# A nanobody interface with a DUF1428 protein

The target is a DUF1428 domain-containing protein from Pseudomonadota, and the sequence may be a single domain of it.

Target: MSERTGLLRPCSCTTREEHCHYVDGFLLAVPKDRLDDYKQIAEAAAGLFMEWGATSYMEAVADDVPYGELTSFPRAVMAKDDEVVIFSYITYPSKAVRDAAQKKMMENERMKPMMEDMPFDGKRMIFGGFKAIVER

Starting nanobody (VHH): QVQLQESGGGLVQAGGSLRLSCAGSGRTEDLLEMAWFRQAPGKEREFVSSIMSFLPIKVYRDSVKGRFTIARDNAANAVYLQMNSLKPEDTAVYYCAAGEYQGDFDYWGQGTQVTVSS

Structure prediction before any mutation:
């Protein structure tokens, strides 16, 4: 734990390196009346991803998010009036750890029943992997 | 390139079951999403189900939820559609599709006929 040395070491994620986190980002729209179901699934998923080497896991619900005129979080996922936008991310120490965790999730048997009735439209979910370039 | 080959279609009585298979060959490691579509005579091709390659996110058309299950076998480089409680309205040619981007399907199989008799 680098933050526990009494001296912060800011991460310099410029060109080479792999001492910087890798991030999976997600944006999705969840029906407002299914948000508790989503939270239960997310809590179970968080436990597994952390067990498999993720360094952090975050699920955030839109609170002060403008609709905008041209583009916005709700527009990006075609959110309906009865839905709320969720912004999520998972961080990992490297892409290799992230790739292994994804494979374990695909093979995991404990979450299969929960994943059969996901409380959001997977066709409108967007996601991707990102390399950290600045972190503190 | 990617080639997709469907199998498992046939004639079945209403209430019965069929399992469709789609075998992928070629450069399949870049595929993000695999899906099943269907087309009945005189109707537009419609989405049935899809599965992502890296997360166990499955999507179903509302009319098949609870009856159809999509699954992926990474070792066999294949995707399956288990169809239970079949209805005459499920009669169609079923197509396997795949793409490198979410919602974009660049590769298509030739289709397999499913006929559900009443």
């Amino acid at each position: 734990m680098s933050e526990r040395t009494g001296l912060l070491r800011p991460c310099s994620c410029t060109t080479r390196e792999e001492h910087c986190h890798y991030v999976d980002g997600f944006l999705l729209a969840v029906p407002k009346d299914r948000l508790d179901d989503y939270k239960q699934i997310a809590e179970a998923a968080a436990g597994l991803f952390m067990e498999w080497g993720a360094t952090s896991y975050m699920e955030a619900v839109a609170d002060d998010v403008p609709y905008g005129e041209l583009t916005s979080f709700p527009r990006a996922v075609m959110a309906k009036d009865d839905e709320v936008v969720i912004f999520s991310y998972i961080t990992y120490p490297s892409k290799a750890v992230r790739d292994a965790a994804q494979k374990k999730m695909m093979e995991n048997e404990r979450m299969k029943p929960m994943m059969e009735d996901m409380p959001f439209d997977g066709k409108r979910m967007i996601f991707g992997g990102f390399k950290a370039i600045v972190e503190r | 390139q990617v080639q997709l080959q469907e199998s498992g279609g046939g004639l079945v009585q209403a209430g019965g079951s069929l399992r469709l298979s789609c075998a992928g060959s070629g450069r399949t490691e870049d595929l993000l999403e695999m899906a099943w579509f269907r087309q009945a005579p005189g109707k537009e091709r419609e989405f049935v189900s899809s599965i992502m390659s890296f997360l166990p996110i499955k999507v179903y058309r509302d009319s098949v939820k609870g009856r159809f299950t999509i699954a992926r076998d990474n070792a066999a480089n294949a995707v399956y559609l288990q169809m239970n409680s079949l209805k005459p309205e499920d009669t169609a040619v079923y197509y396997c599709a795949a793409g490198e981007y979410q919602g974009d399907f660049d590769y298509w199989g030739q289709g397999t006929q499913v006929t559900v008799s009443s």

The site spans helices, strands and a loop, mixing phenylalanines and methionines with charged residues such as target E116 and K123. The nanobody approaches mainly through CDR2. Numbering is sequential along each chain rather than by an antibody scheme, and residues belong to the nanobody unless marked as the target's. All structures and binding effects here are computed, not measured.

## CDR2 and its neighbors

The first variant combines S53->N, F54->L, P56->I and Q102->G. Originally, S53 grazes target M106, F54 rests on target Q102 and F127, and P56 meets target M105, M106 and M115. The nanobody's Q102 hydrogen-bonds to the backbone of target G122 and M125. Scoring these swaps suggests poorer binding, and the starting design is kept. No reliable pose emerges, so the responsible swap is unclear.

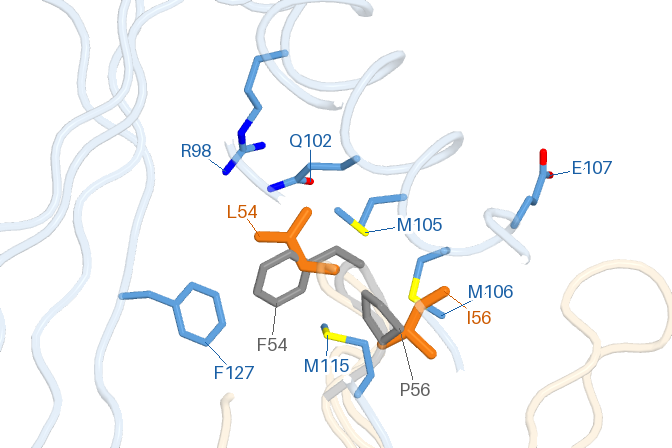
F54->L and P56->I laid onto the starting pose near target Q102, M106 and F127, with old side chains gray, new ones orange and target residues blue. Here and below, any dashes link polar atoms that lie close in one sampled model; the text goes by what most predictions agree on, which may be fewer bonds.

M52->I replaces a methionine that brushes target M106, G122 and F127. After the swap, predicted affinity is about the same, and it is not retained. I52 packs against target F127 and S53 against target M106, but L55 and P56 lose contacts, perhaps cancelling the gain.

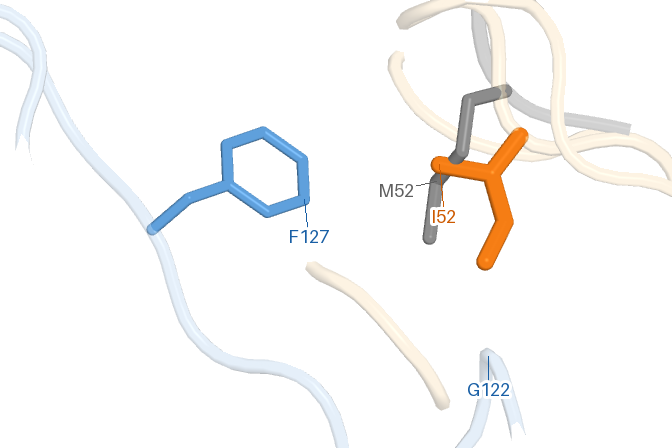
M52->I beside target G122 and F127.

Next come L32->N, M52->D, F54->Y and L55->M. L32 lies against target F127 and L55 against target F26 and F49, while M52 and F54 sit as in the starting design. In this variant, the modelled association is weaker, so the starting design stays. Its placement is uncertain. Polar groups may suit this oily surface poorly, though no swap is isolated.

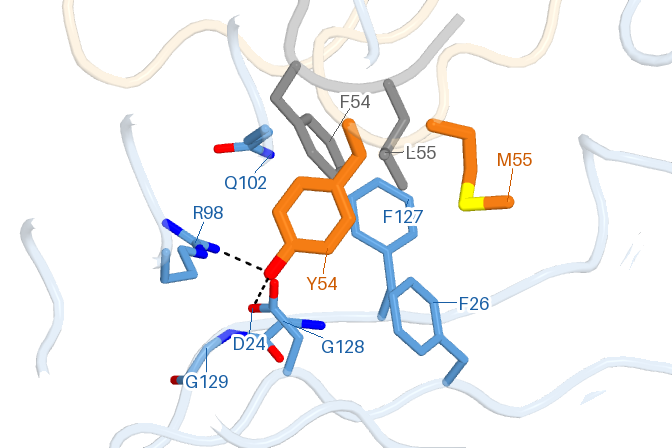
F54->Y and L55->M near target F26, Q102 and F127.

Another variant joins S50->E, F54->W, L55->I and P56->G. S50 has no steady partner, whereas the other three cover the target's phenylalanines, Q102 and helical methionines. Against the starting design, this set likely wins on binding, and it becomes the best design so far. E50 forms a salt bridge with target K123, and W54 spreads across target F26, F49, Q102, M105 and M106. I55 and G56 make only light contact. The broad indole may take over their packing role, but the credit belongs to the set.

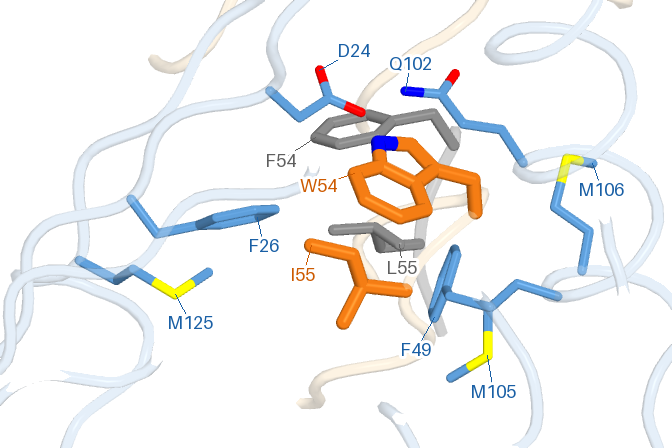
F54->W and L55->I among target F26, F49, M105 and M106.

M52->V shortens a side chain that now packs against target M125 and F127. Scoring this swap suggests better binding, and it is carried forward. V52 still meets target F127, L32 reaches target M106, and K58 gains a backbone-to-backbone hydrogen bond with target M115. A compact nonpolar residue may let the surrounding loops settle closer.

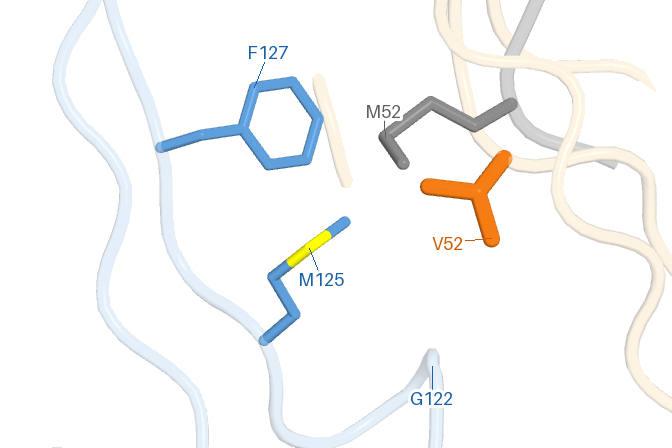
M52->V near target G122, M125 and F127.

## The CDR3 and CDR1 flanks

G103->N adds a side chain at a CDR3 position with no persistent target contact. After the swap, predicted affinity is higher, making this the best design so far. N103 hydrogen-bonds to the backbone of target K123, plausibly adding an anchor beside the E50 salt bridge.

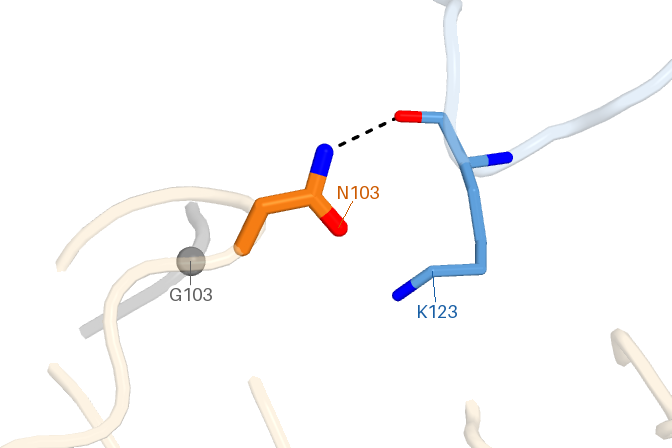
G103->N beside target K123.

E33->Y changes a CDR1 residue that only skims target F127. In this variant, the modelled association is far weaker than in the best design so far, and E33 stays. The tyrosine makes similarly slight contact, while L32 leaves target M106. These small changes do not explain so large a drop.

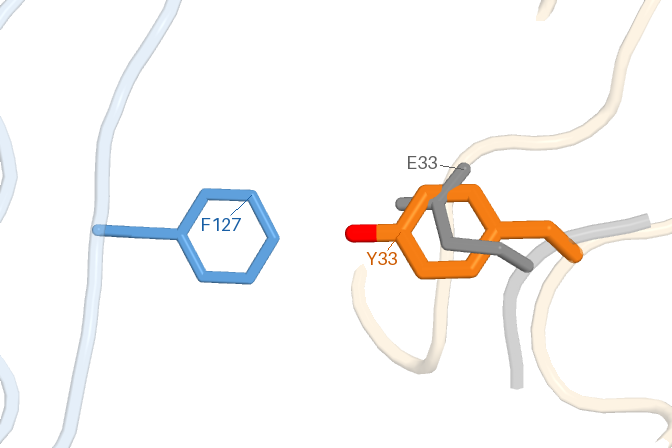
E33->Y near target F127.

## CDR2 along the target's loop and hydrophobic patch

One variant combines V52->N, G56->V, I57->V and K58->R. V52 rests on target F127, G56 grazes target M115, and I57 lies against target M118, F120 and M125. K58 holds target M115 through packing and a backbone bond, and forms a salt bridge with target E116. Against the best design so far, this set likely loses heavily on binding and is dropped. V56 reaches target M106, but N52 hardly meets target F127 and V57 keeps only target F120. R58 loses the lysine's contacts and approaches the like-charged target K112. Thinner packing and repulsion could both contribute.

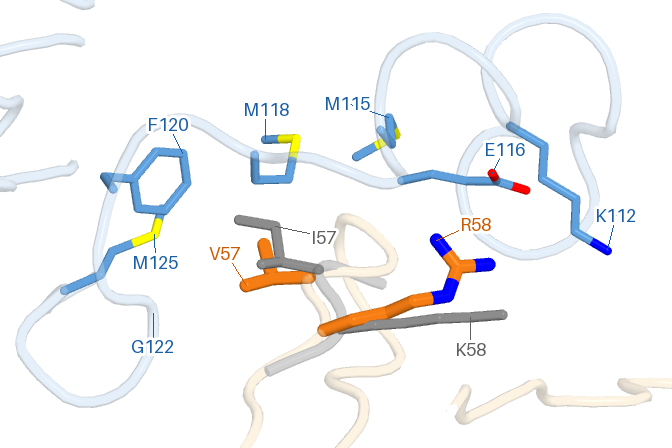
I57->V and K58->R near target K112, E116, F120 and M125.

E50->G, I55->P, G56->P and Q102->T are made together. Beforehand, E50 pairs with target K123, I55 packs against target F26 and F127, and G56 brushes target M115. The nanobody's Q102 touches target F127 and bonds to the backbone of target M125. Scoring this set suggests much poorer binding, and it is discarded. No dependable pose is found. Lost polar anchors and a loop stiffened by adjacent prolines are both possible causes.

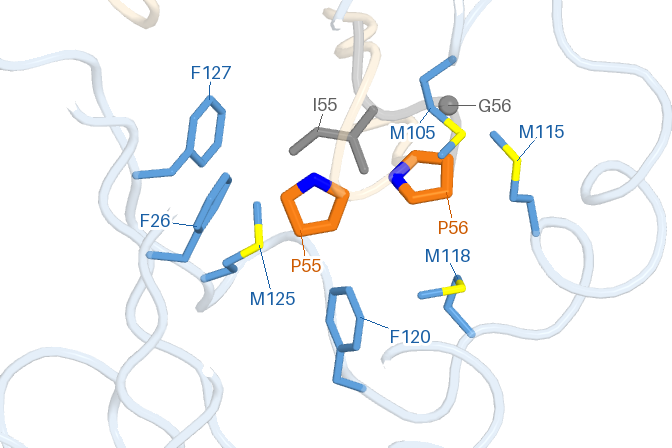
I55->P and G56->P near target F26, M115 and F127.

I55->T, G56->V, I57->Y and K58->R alter the stretch running from target F26 and F127, past target M115, to the target's E116 salt bridge and the M118, F120 and M125 cluster. After these swaps, predicted affinity is far lower, and none is kept. The complex cannot be placed confidently. G56->V and K58->R recur from an earlier unfavorable set, but neither is tested alone.

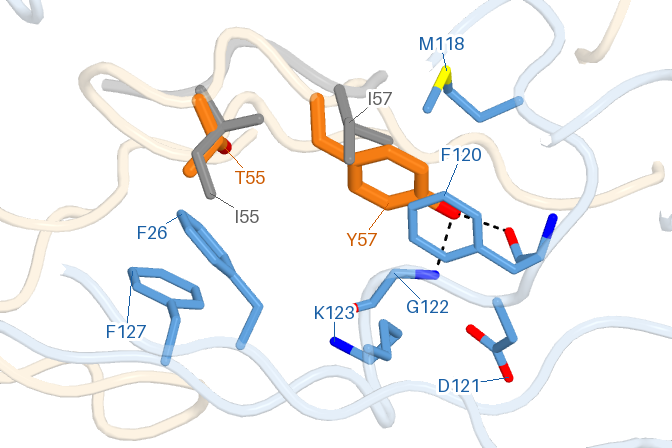
I57->Y and I55->T near target F26, M118, F120 and F127.

I55->P by itself replaces the isoleucine lying against target F26 and F127. In this variant, the modelled association is far weaker, so I55 remains. No convincing pose results. Proline restricts the backbone and offers less reach, which may disrupt the loop carrying W54. This swap alone could account for the decline of the earlier proline set.

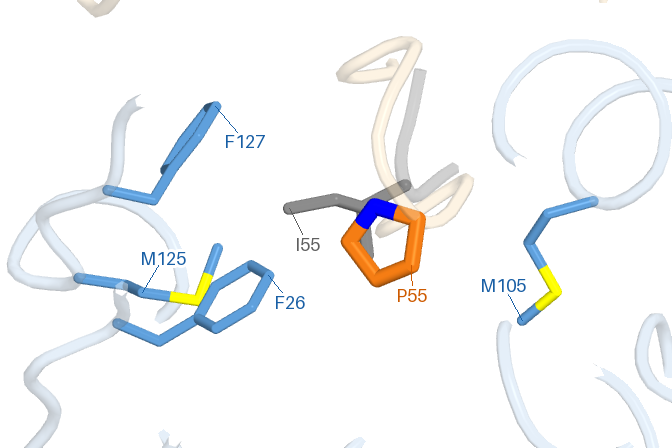
I55->P near target F26 and F127.

S53->A removes the hydroxyl from a serine that packs against target F127. Against the best design so far, the swap likely ties on binding, and serine is kept. A53 preserves the contact and the nanobody's Q102 gains packing with target K123, while L32 leaves target M106. The hydroxyl appears dispensable.

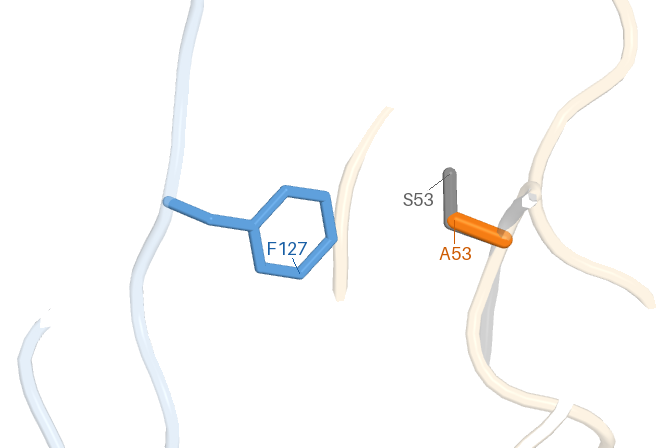
S53->A beside target F127.

S53->M puts a longer side chain at that same contact with target F127. Scoring it suggests much poorer binding, and it is set aside. M53 merely brushes target M106. L32 shifts to target F127 and R72 meets target M106, but I55 loses target F26 and I57 loses target M118. Given the alanine result, this position probably needs a small residue.

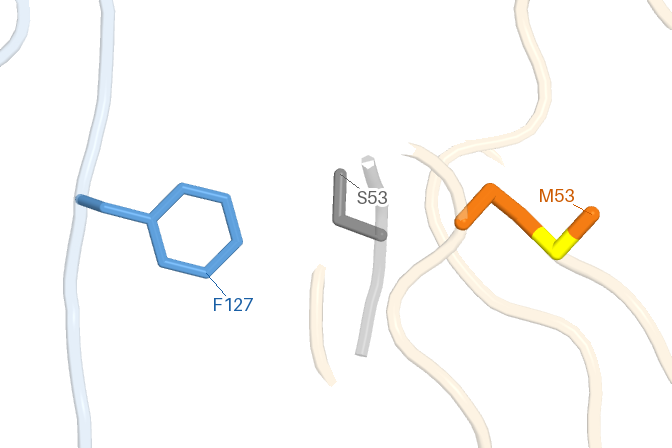
S53->M near target F127.

## Around target K123

E50->S restores the original serine in place of the glutamate paired with target K123. After the swap, predicted affinity is lower, so E50 stays. Serine finds no steady partner, and the salt bridge between K65 and target D117 also disappears. This reversal supports a contribution from E50 to the earlier combined gain.

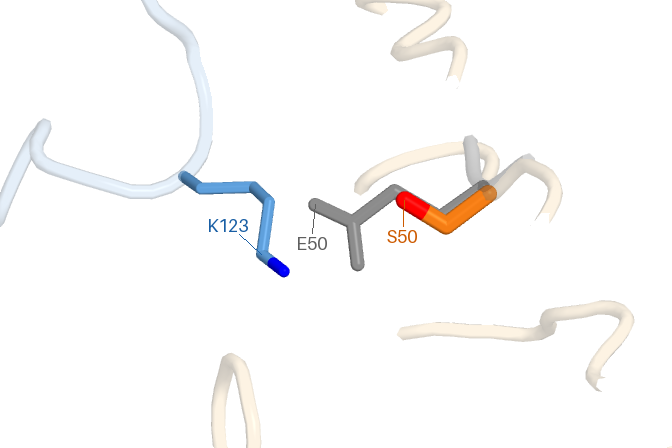
E50->S near target K123.

N103->P replaces the asparagine bonded to the backbone of target K123. In this variant, the modelled association is far weaker, and N103 is retained. No trustworthy pose is obtained. Proline cannot donate a hydrogen bond and may also distort CDR3.

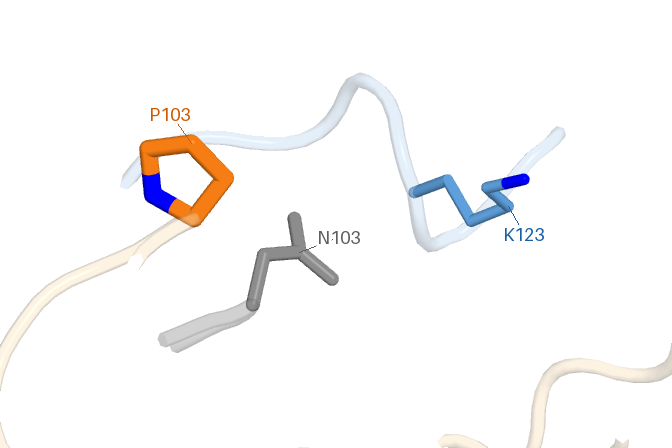
N103->P near target K123.

## The complete interface

The best design overall carries S50->E, M52->V, F54->W, L55->I, P56->G and G103->N. It is predicted to bind far better than the starting nanobody, with moderate confidence in the modelled interface.

Final nanobody: QVQLQESGGGLVQAGGSLRLSCAGSGRTEDLLEMAWFRQAPGKEREFVSEIVSWIGIKVYRDSVKGRFTIARDNAANAVYLQMNSLKPEDTAVYYCAAGEYQNDFDYWGQGTQVTVSS

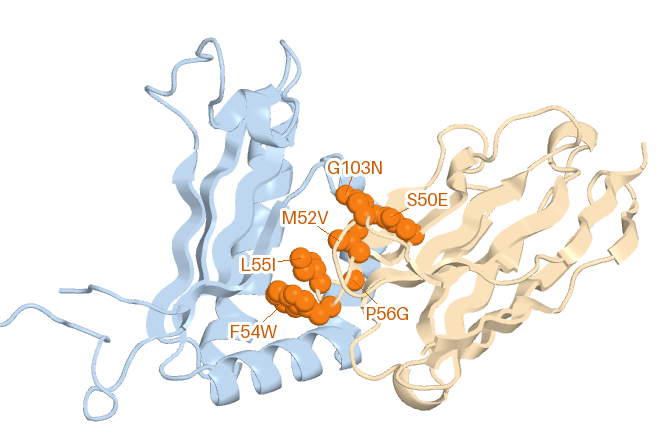
The final complex, with the target pale blue, the nanobody pale orange and changed side chains as orange spheres.

The predictions favor a closely fitted hydrophobic CDR2. W54 covers the patch around target F26, F49, M105 and M106, although its individual contribution is untested. I55 spans target F26 and F127, and I57 meets target M118, F120 and M125. Beside target F127, compact side chains are preferred: valine at 52 and serine or alanine at 53.

At the rim, the predictions favor complementary polar groups: an acid at 50 for the side chain of target K123, and asparagine at 103 for its backbone. K58 pairs with target E116, and the nanobody's Q102 bonds to the backbone of target M125. The framework adds contacts from F47, Y60, K65 and N74.

The clearest swaps to avoid, by these predictions, are proline at 55 or 103, methionine at 53, tyrosine at 33 and loss of the acid at 50. Polar residues at 52, larger residues at 56 and arginine at 58 fare poorly only in combinations, so the case against them is less certain.